Engineer: The target is an Arm DNA-binding domain-containing protein from Neisseria, possibly a single domain of it: MKLNERQIKNAIPSEKPFKLNDGKGLYLYINRNGGKLWRFDFSYNGKRKTLSIGKYPTVSLVEARQAAENARCLLVSPPYFYTTICI

The starting nanobody, numbered sequentially along its chain, is: QVQLQESGGGLVQPGGSLRLSCAASGSDFRNLNFGWYRQAPGKQRELVAAIKNDGTPVYADSVKGRFTISRDNAKNTVYLQMNSLKPEDTAVYYCTAIDLHELRYYWGQGTQVTVSS

Folding the sequences together gives this model.
């Protein structure tokens, strides 16, 4: 499910941190203190890794999606599959 | 923290050439993957070219054969050589970097390229 700005602005912190998924490994992480952090989960050489993109609203939803797209081009294996996806 | 400084933008006639530079500091350059994006007025940002830390390049179809991305590890700089420029290439060009050690994403401020007769 894709996020929209209303969902992001209306997200209220909870006793436990949680995430709002945007798809393709991109999500907004909501910490207990109300911080909203863009993260991108991916696999590299068989290992799960997380890229820190930046904080909402300094990094907008559009910018976070662009950052995740760039990360897919540069980080995930194998390279030839990347070339097809990035374009 | 990685800092990116773009340069080399400007006004050029159709068919001309420009070379963009992106100087990186604040991290080991060998740990960085780079990308060049562009955004024309009223359009979404699009990936133009990217280069991995091992030097492997990737290009958008619209620029293949005209643009060449390269890196100079001794100068901590990434280049985008843009040849056979067209009015459609007019955009703000952004350097981006991903630090493979810190797993963090960095954005440049952009440099304007205008291709006009």
């Amino acid at each position: 499910m894709k996020l929209n700005e209303r969902q992001i602005k209306n997200a209220i912190p909870s006793e436990k941190p949680f995430k709002l998924n945007d798809g393709k490994g991109l999500y907004l992480y909501i910490n207990r203190n109300g911080g909203k952090l863009w993260r991108f989960d991916f696999s590299y050489n068989g290992k799960r890794k997380t890229l820190s993109i930046g904080k909402y609203p300094t990094v907008s939803l559009v910018e976070a999606r662009q950052a995740a797209e760039n990360a897919r081009c540069l980080l995930v294996s194998p390279p030839y599959f990347y070339t097809t996806i990035c374009i | 923290q990685v800092q990116l400084q773009e340069s080399g933008g400007g006004l050029v006639q159709p068919g001309g050439s420009l070379r963009l530079s992106c100087a990186a500091s604040g991290s080991d350059f060998r740990n960085l993957n780079f990308g060049w994006y562009r955004q024309a007025p009223g359009k979404q940002r699009e990936l133009v070219a990217a280069i991995k830390n091992d030097g492997t390049p990737v290009y958008a179809d619209s620029v293949k054969g005209r643009f060449t991305i390269s890196r100079d590890n001794a100068k901590n700089t990434v280049y985008l050589q843009m040849n056979s420029l067209k009015p459609e290439d007019t955009a703000v060009y952004y350097c981006t970097a991903i630090d493979l050690h810190e797993l963090r994403y960095y954005w440049g401020q952009g440099t304007q390229v205008t291709v006009s007769s």

Analyst: All structures and binding outcomes here are a model's predictions, and none is measured in an assay.

Engineer: What do p.Asn33Arg, p.Leu100Tyr, p.Leu103Phe and p.Tyr105Gly do to the nanobody? Asn33 in CDR1 grazes target Leu74 and Leu75, and Leu100 in CDR3 grazes Leu75. Also in CDR3, Leu103 lies against target Lys49, Thr50 and Leu51, while Tyr105 covers Leu51, Ala67 and Asn70 and hydrogen-bonds to Asn70. Both pair backbones with target Ser52.

Analyst: This mutant ranks far lower, with no reliable placement. Losing the tyrosine ring plausibly empties part of the interface, but the mutations cannot be separated.

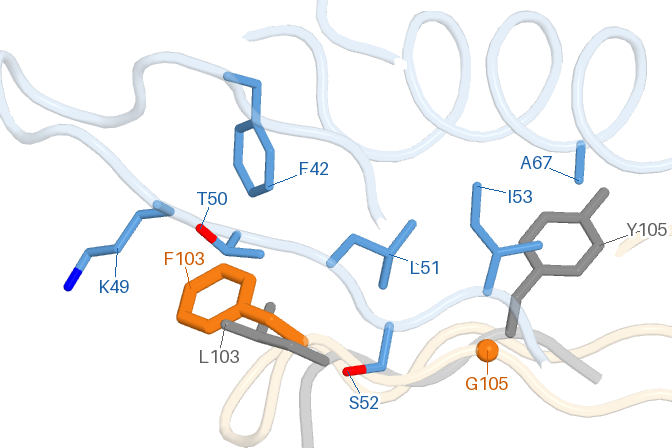
p.Leu103Phe and p.Tyr105Gly near target Leu51, Ser52 and Ala67, with old side chains gray, new ones orange and target residues blue. Here and below, any dashes link polar atoms that lie close in one sampled model; only those that persist from model to model count as bonds in the text.

Engineer: And p.Arg104Lys with p.Tyr105Trp? The binder's Arg104 only brushes target Leu51 and Ser52, beside the tyrosine's site.

Analyst: By the model, it is far less likely to bind, and its position is uncertain. Tryptophan stays aromatic, but may be too bulky between the target's strand and helix.

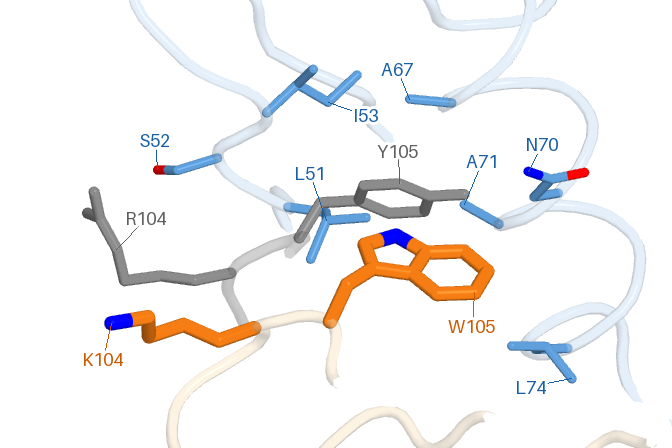
p.Tyr105Trp and p.Arg104Lys near target Leu51, Ala67 and Asn70.

Engineer: What about p.Phe34Gln and p.Ile98Ala? Phe34 in CDR1 skims target Leu74, and Ile98 in CDR3 rests on target Ala71, Leu74 and Leu75.

Analyst: It ranks lower and finds no dependable pose. Alanine probably covers that hydrophobic patch poorly, though losing Phe34 could also unsettle the nanobody.

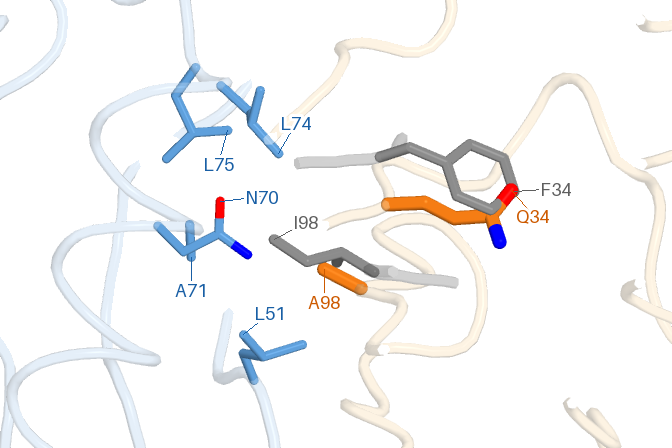
p.Ile98Ala and p.Phe34Gln near target Ala71, Leu74 and Leu75.

Engineer: Suppose p.Ile98Asp and p.Tyr105Glu replace the residues on the target's Leu74 patch and beside its Leu51.

Analyst: The ranking falls far, and the complex is unresolved. Burying carboxylates against mostly nonpolar surface is probably costly.

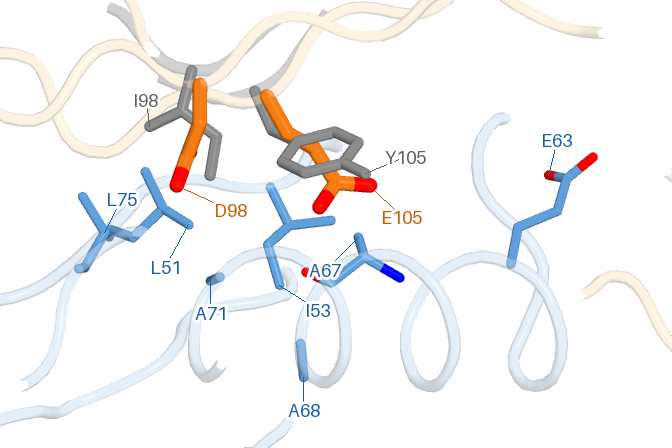
p.Tyr105Glu and p.Ile98Asp laid onto the template's pose, near target Leu51, Ala67 and Leu75.

Engineer: How about p.Phe34Glu with p.Ile98Leu, where both old residues meet target Leu74?

Analyst: The model finds it less likely to bind and cannot place it confidently. Leucine keeps the hydrophobicity, so its different branching or the new charge at 34 may be responsible.

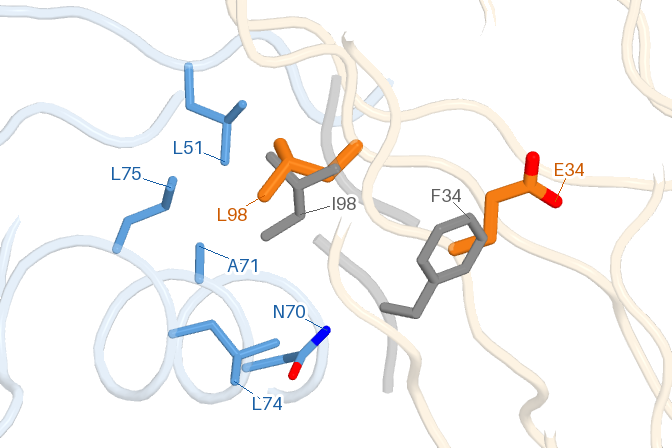
p.Ile98Leu and p.Phe34Glu near target Ala71, Leu74 and Leu75.

Engineer: What if p.Tyr105Trp, at the target Asn70 contact, comes with p.Tyr59Asp? Tyr59 in CDR2 has no lasting contact.

Analyst: It ranks far lower, without a trustworthy pose. Tryptophan now fares badly with different partners, which strengthens the suspicion that it fits poorly.

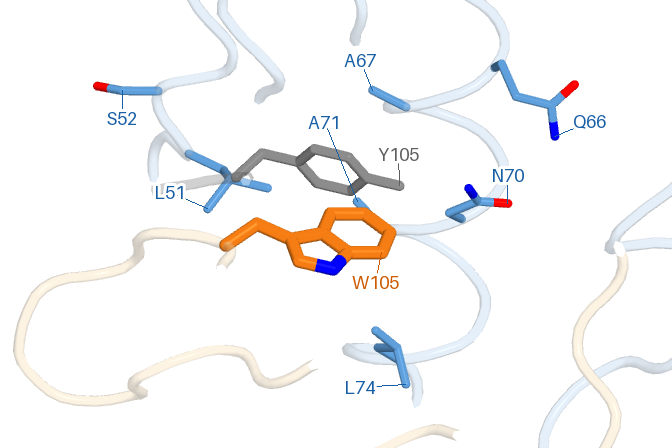
p.Tyr105Trp near target Leu51, Ala67 and Asn70.

Engineer: And p.Leu103Phe with p.Tyr105Thr, changing both residues that pair with target Ser52?

Analyst: The rank is about the same, so the template stays. The binder shifts: Phe103 meets target Phe42, Leu51 and Leu75, while Thr105 just brushes Asn70. Framework Tyr37 loses its bond to the target Asn70 backbone, and Trp107 leaves target Gln66. The new ring may compensate for the missing one.

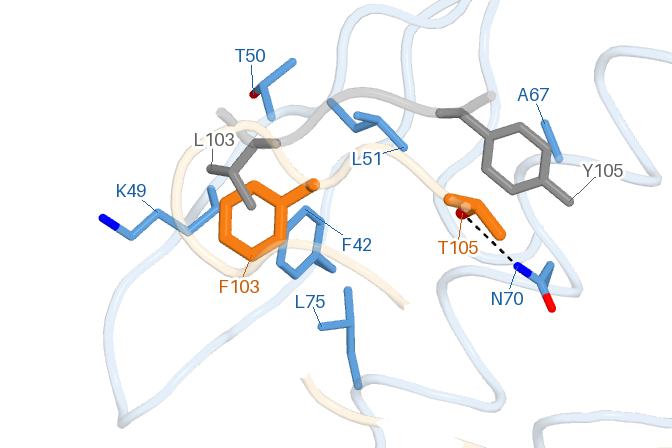
p.Leu103Phe and p.Tyr105Thr near target Phe42, Leu51 and Asn70.

Engineer: What of p.Ile51Thr and p.Leu103His? The binder's Ile51, in CDR2, makes no regular contact, while Leu103 lines the target strand from Lys49 to Leu51.

Analyst: That mutant ranks lower, with uncertain docking. Histidine may be too polar there, or threonine may disturb the nanobody's core.

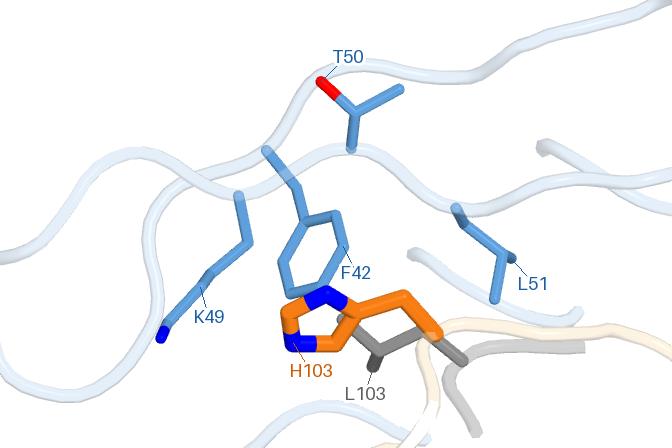
p.Leu103His near target Phe42, Lys49, Thr50 and Leu51.

Engineer: Take p.Leu100Asn and p.Leu103Ile, where the leucines graze target Leu75 and line that strand, respectively.

Analyst: Binding is less likely, by the model, and no clear pose emerges. Isoleucine branches near the backbone and may sit differently, but the polar Asn100 could equally matter.

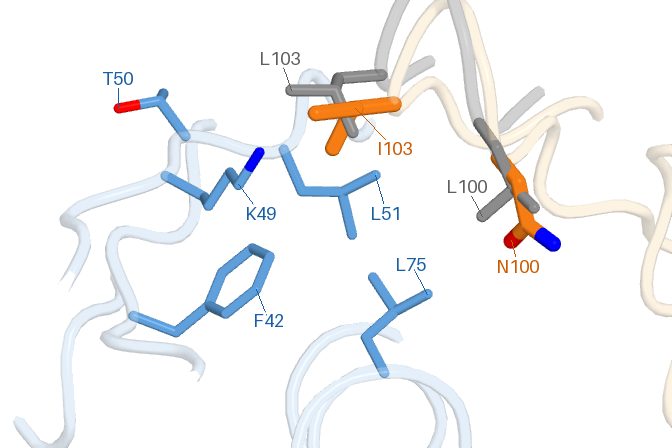
p.Leu103Ile and p.Leu100Asn near target Phe42, Leu51 and Leu75.

Engineer: What about p.Asn33Arg with p.Lys52Leu? Asn33 and CDR2's Lys52 both lightly touch target Leu74.

Analyst: It ranks far higher and becomes the template. Arg33 hydrogen-bonds to target Tyr44 and the Leu74 backbone, while Leu52 has no steady partner. Binder Ile98 gains target Leu51, and Tyr105 and Trp107 gain Ile53, though Trp107 leaves Gln66. Arginine's reach plausibly anchors CDR1, but removing the neighboring lysine's charge may help too.

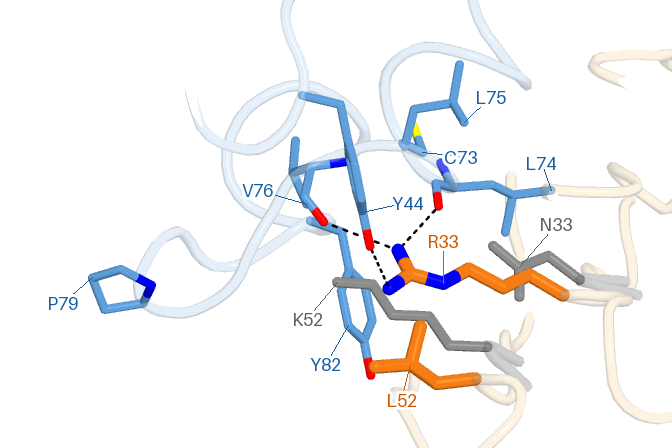
p.Asn33Arg and p.Lys52Leu near target Tyr44, Leu74 and Val76.

Engineer: From there, what do p.Leu52Arg and p.Thr56Ser do in CDR2? Leu52 is free of the target, and Thr56 skims target Tyr82.

Analyst: The ranking is essentially unchanged, and neither is kept. Arg52 bonds to the target Val76 backbone and lies along Val76, Ser77 and Pro78. Ser56 has no steady contact and Trp107 loses target Ile53, so gains and losses may cancel.

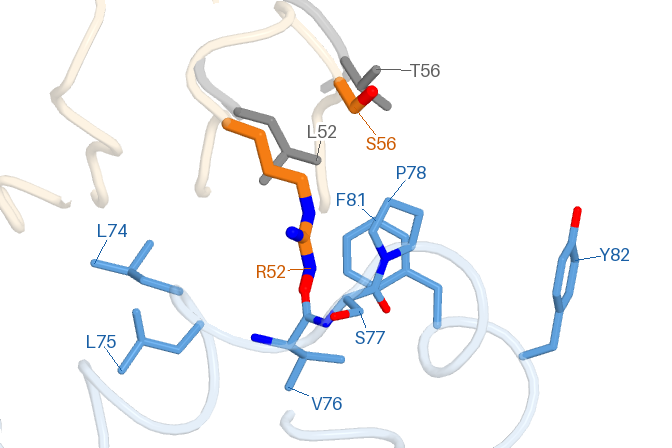
p.Leu52Arg and p.Thr56Ser near target Val76, Pro78 and Tyr82.

Engineer: And that pair plus p.Asp28Ser and p.Val58Asp? Asp28 in CDR1 has no stable contact, and Val58 in CDR2 grazes target Tyr82.

Analyst: This one is more likely to bind, by the model, and all four enter the template. Arg52 bonds to the target Val76 backbone and meets Pro78 and Pro79. Asp58 contacts target Phe81 and bonds to its backbone. Binder Leu47 and Ala60 also gain Phe81, and Leu47 gains Cys73. The added pair makes the difference, perhaps through Asp58, since Ser28 stays out of contact.

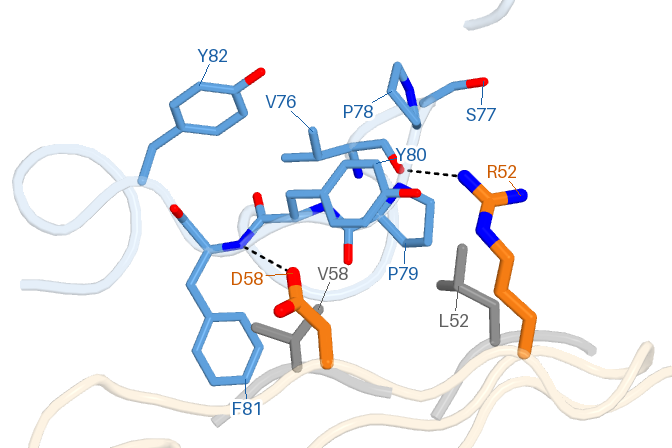
p.Val58Asp and p.Leu52Arg near target Val76, Pro78, Pro79 and Phe81.

Engineer: What about p.Leu103Glu and p.Tyr105Arg? Leu103 now rests on target Lys49, and Tyr105 on Leu51, Ile53, Ala67 and Asn70, both still paired with Ser52.

Analyst: It drops far in rank and has no credible pose. Charges probably suit this largely nonpolar surface poorly, even with Lys49 nearby.

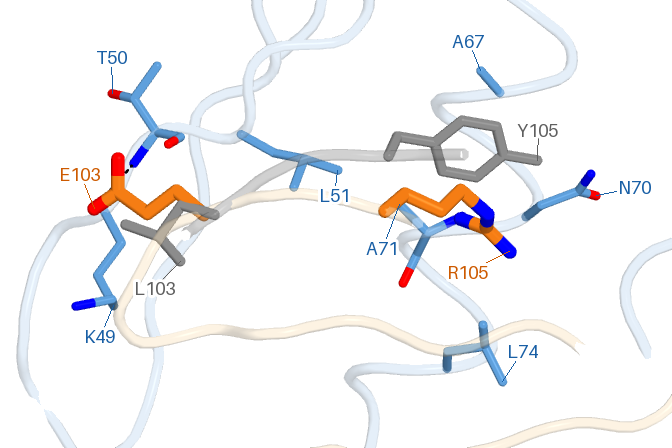
p.Tyr105Arg and p.Leu103Glu near target Lys49, Leu51 and Asn70.

Engineer: And p.Arg33Asn with p.Asp58Asn? Arg33 bonds to target Tyr44 and the Leu74 and Val76 backbones, and Asp58 holds target Phe81.

Analyst: The mutant ranks far lower, and the pose moves. Asn33 keeps the bond to Leu74 but not those to Tyr44 or Val76, probably because it is too short. Asn58, Leu47 and Ala60 all lose Phe81.

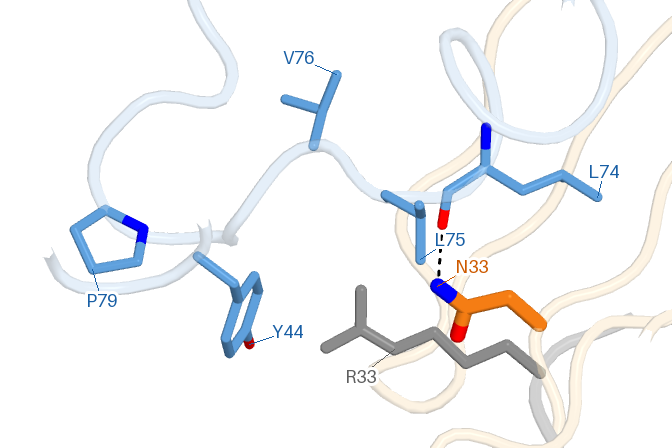
p.Arg33Asn near target Tyr44, Leu74 and Val76.

Engineer: How do p.Tyr59Arg and p.Tyr105Ile fare? Tyr59 brushes target Phe81, and Tyr105 bonds to target Ser52 and Asn70.

Analyst: The model rates binding far less likely. Arg59 still brushes Phe81. Ile105 keeps the packing partners but loses both bonds, and Trp107 leaves target Ile53 and Val59. Despite new contacts from binder Tyr37 and Leu103, hydrophobic packing alone seems insufficient here.

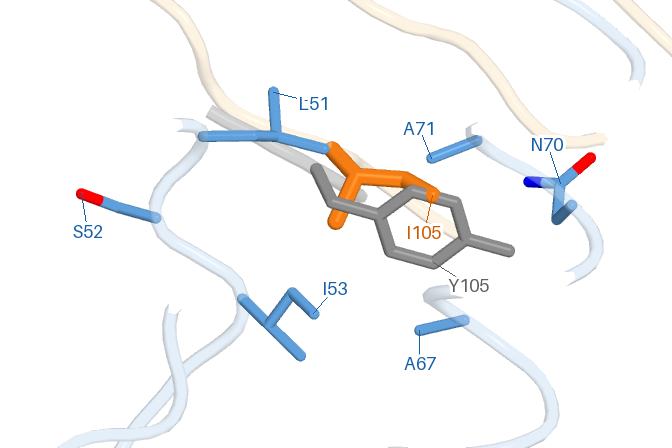
p.Tyr105Ile near target Leu51, Ser52, Ile53 and Asn70.

Engineer: What about p.Arg52Lys with p.Asp58Asn, whose old residues bond to the target's Val76 and Phe81 backbones?

Analyst: It ranks about level, so the template stands. Lys52 loses contact, while Asn58 and Leu47 meet target Ile87 in place of Phe81. These contacts look replaceable, which points to losing Arg33 as the main cost in the earlier Asn58 mutant.

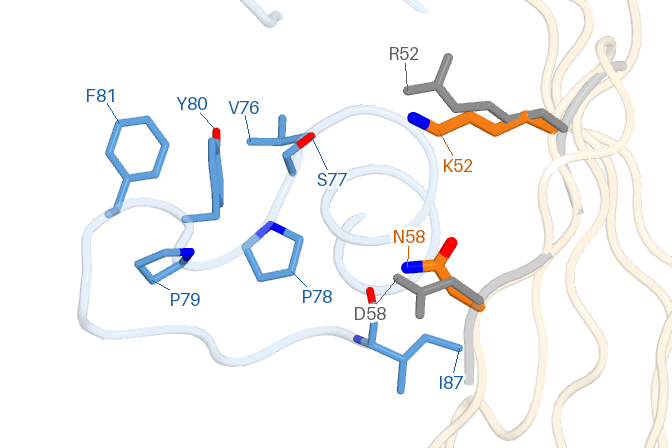
p.Asp58Asn and p.Arg52Lys near target Val76, Phe81 and Ile87.

Engineer: And p.Gly35Ser with p.Ile98Pro? Gly35 in CDR1 grazes target Leu74, and Ile98 spans target Leu51, Ala71, Leu74 and Leu75.

Analyst: It ranks far lower, with no settled placement. Proline may distort the base of CDR3, and serine may crowd the space glycine leaves.

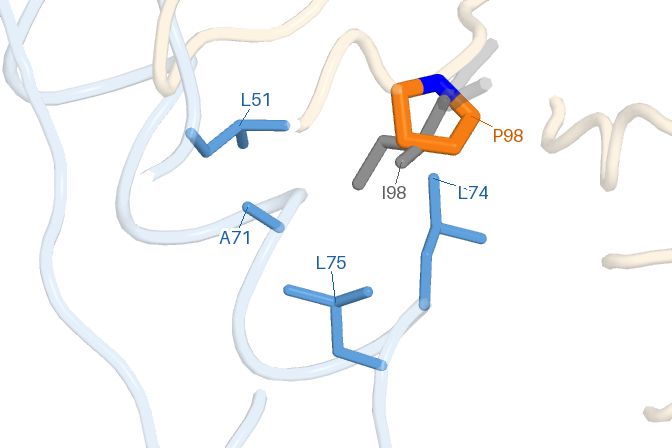
p.Ile98Pro laid onto the template's pose, near target Leu51, Ala71, Leu74 and Leu75.

Engineer: What do p.Ile98Val and p.Leu103Gln do, at that same patch and beside target Lys49?

Analyst: They make binding less likely, by the model. Val98 keeps the same partners. Gln103 keeps the Ser52 pairing and trades Lys49 packing for a bond to the target Thr50 backbone, while binder Leu100 gains target Phe42 and Leu75. The contacts do not clearly explain the drop, though both side chains are less hydrophobic.

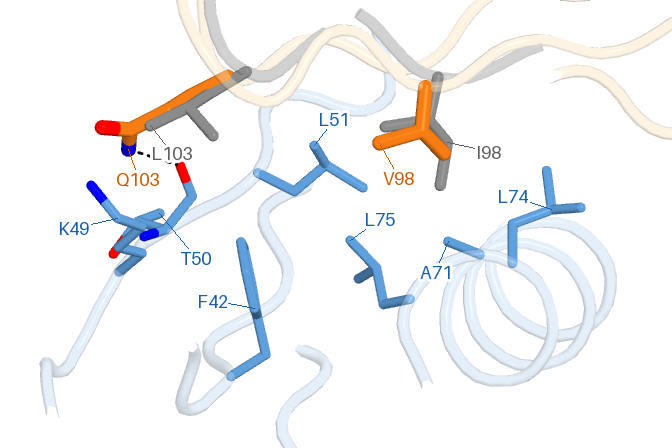
p.Ile98Val and p.Leu103Gln near target Thr50, Leu51 and Leu74.

Engineer: What about p.Pro57Thr in CDR2 and p.Asp99Glu in CDR3? Neither old residue touches the target steadily.

Analyst: The mutant ranks higher and becomes the template. Neither new residue makes steady contact, but the pose shifts. Binder Arg33, Tyr37 and Leu47 gain packing with target Leu74, Gln66 and Asn70, respectively, while Leu47, Asp58 and Ala60 release Phe81. The effect seems indirect, perhaps through loop shape.

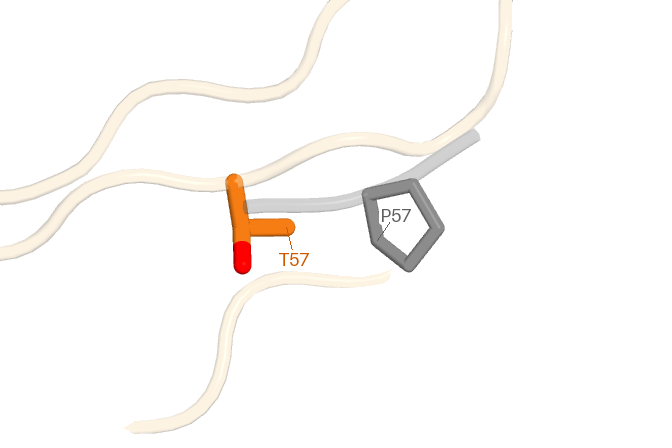
p.Pro57Thr, with no target residue close enough to be drawn.

Engineer: Which design is best overall?

Analyst: That last one, which ranks far above the start and has a confidently predicted interface. Relative to the start, it carries p.Asp28Ser, p.Asn33Arg, p.Lys52Arg, p.Thr56Ser, p.Pro57Thr, p.Val58Asp and p.Asp99Glu: QVQLQESGGGLVQPGGSLRLSCAASGSSFRNLRFGWYRQAPGKQRELVAAIRNDGSTDYADSVKGRFTISRDNAKNTVYLQMNSLKPEDTAVYYCTAIELHELRYYWGQGTQVTVSS

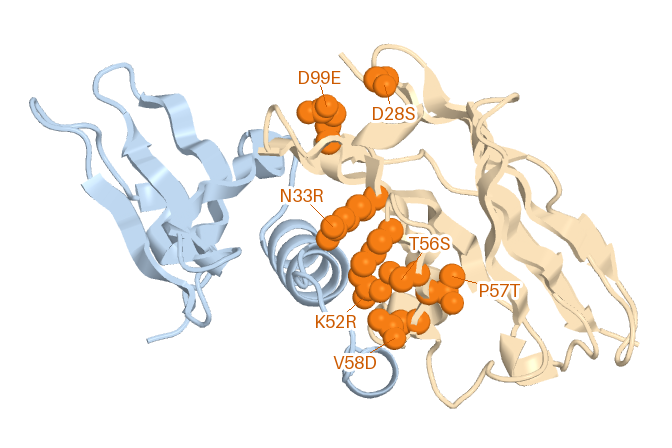
The final complex, with the target pale blue, the binder pale orange and side chains that differ from the start as orange spheres.

Engineer: So what does this target want from a binder?

Analyst: The predictions favor a hydrophobic CDR3 that pairs backbones with target Ser52. That means isoleucine at binder position 98 against target Leu51, Ala71, Leu74 and Leu75, leucine at 103 along the strand, and tyrosine at 105 for packing and a bond to Asn70. They also favor a long hydrogen-bond donor, arginine, at 33, reaching target Tyr44 and the Leu74 and Val76 backbones.

Around that core, framework Tyr37, Leu47 and Trp107 supply packing, and Arg45 forms a salt bridge with target Glu63. CDR2 looks more adaptable: Arg52, Asp54 and Ser56 end up around target Tyr80, and Asp58 beside Cys86 and Ile87.

The predictions disfavor charged or polar replacements at 98 and 103, proline at 98, and glycine, tryptophan or charge at 105. Even conservative swaps at these sites appear in lower-ranked mutants, and only Phe103 with Thr105 holds level. Since mutations always come in groups, each single-residue preference remains an inference.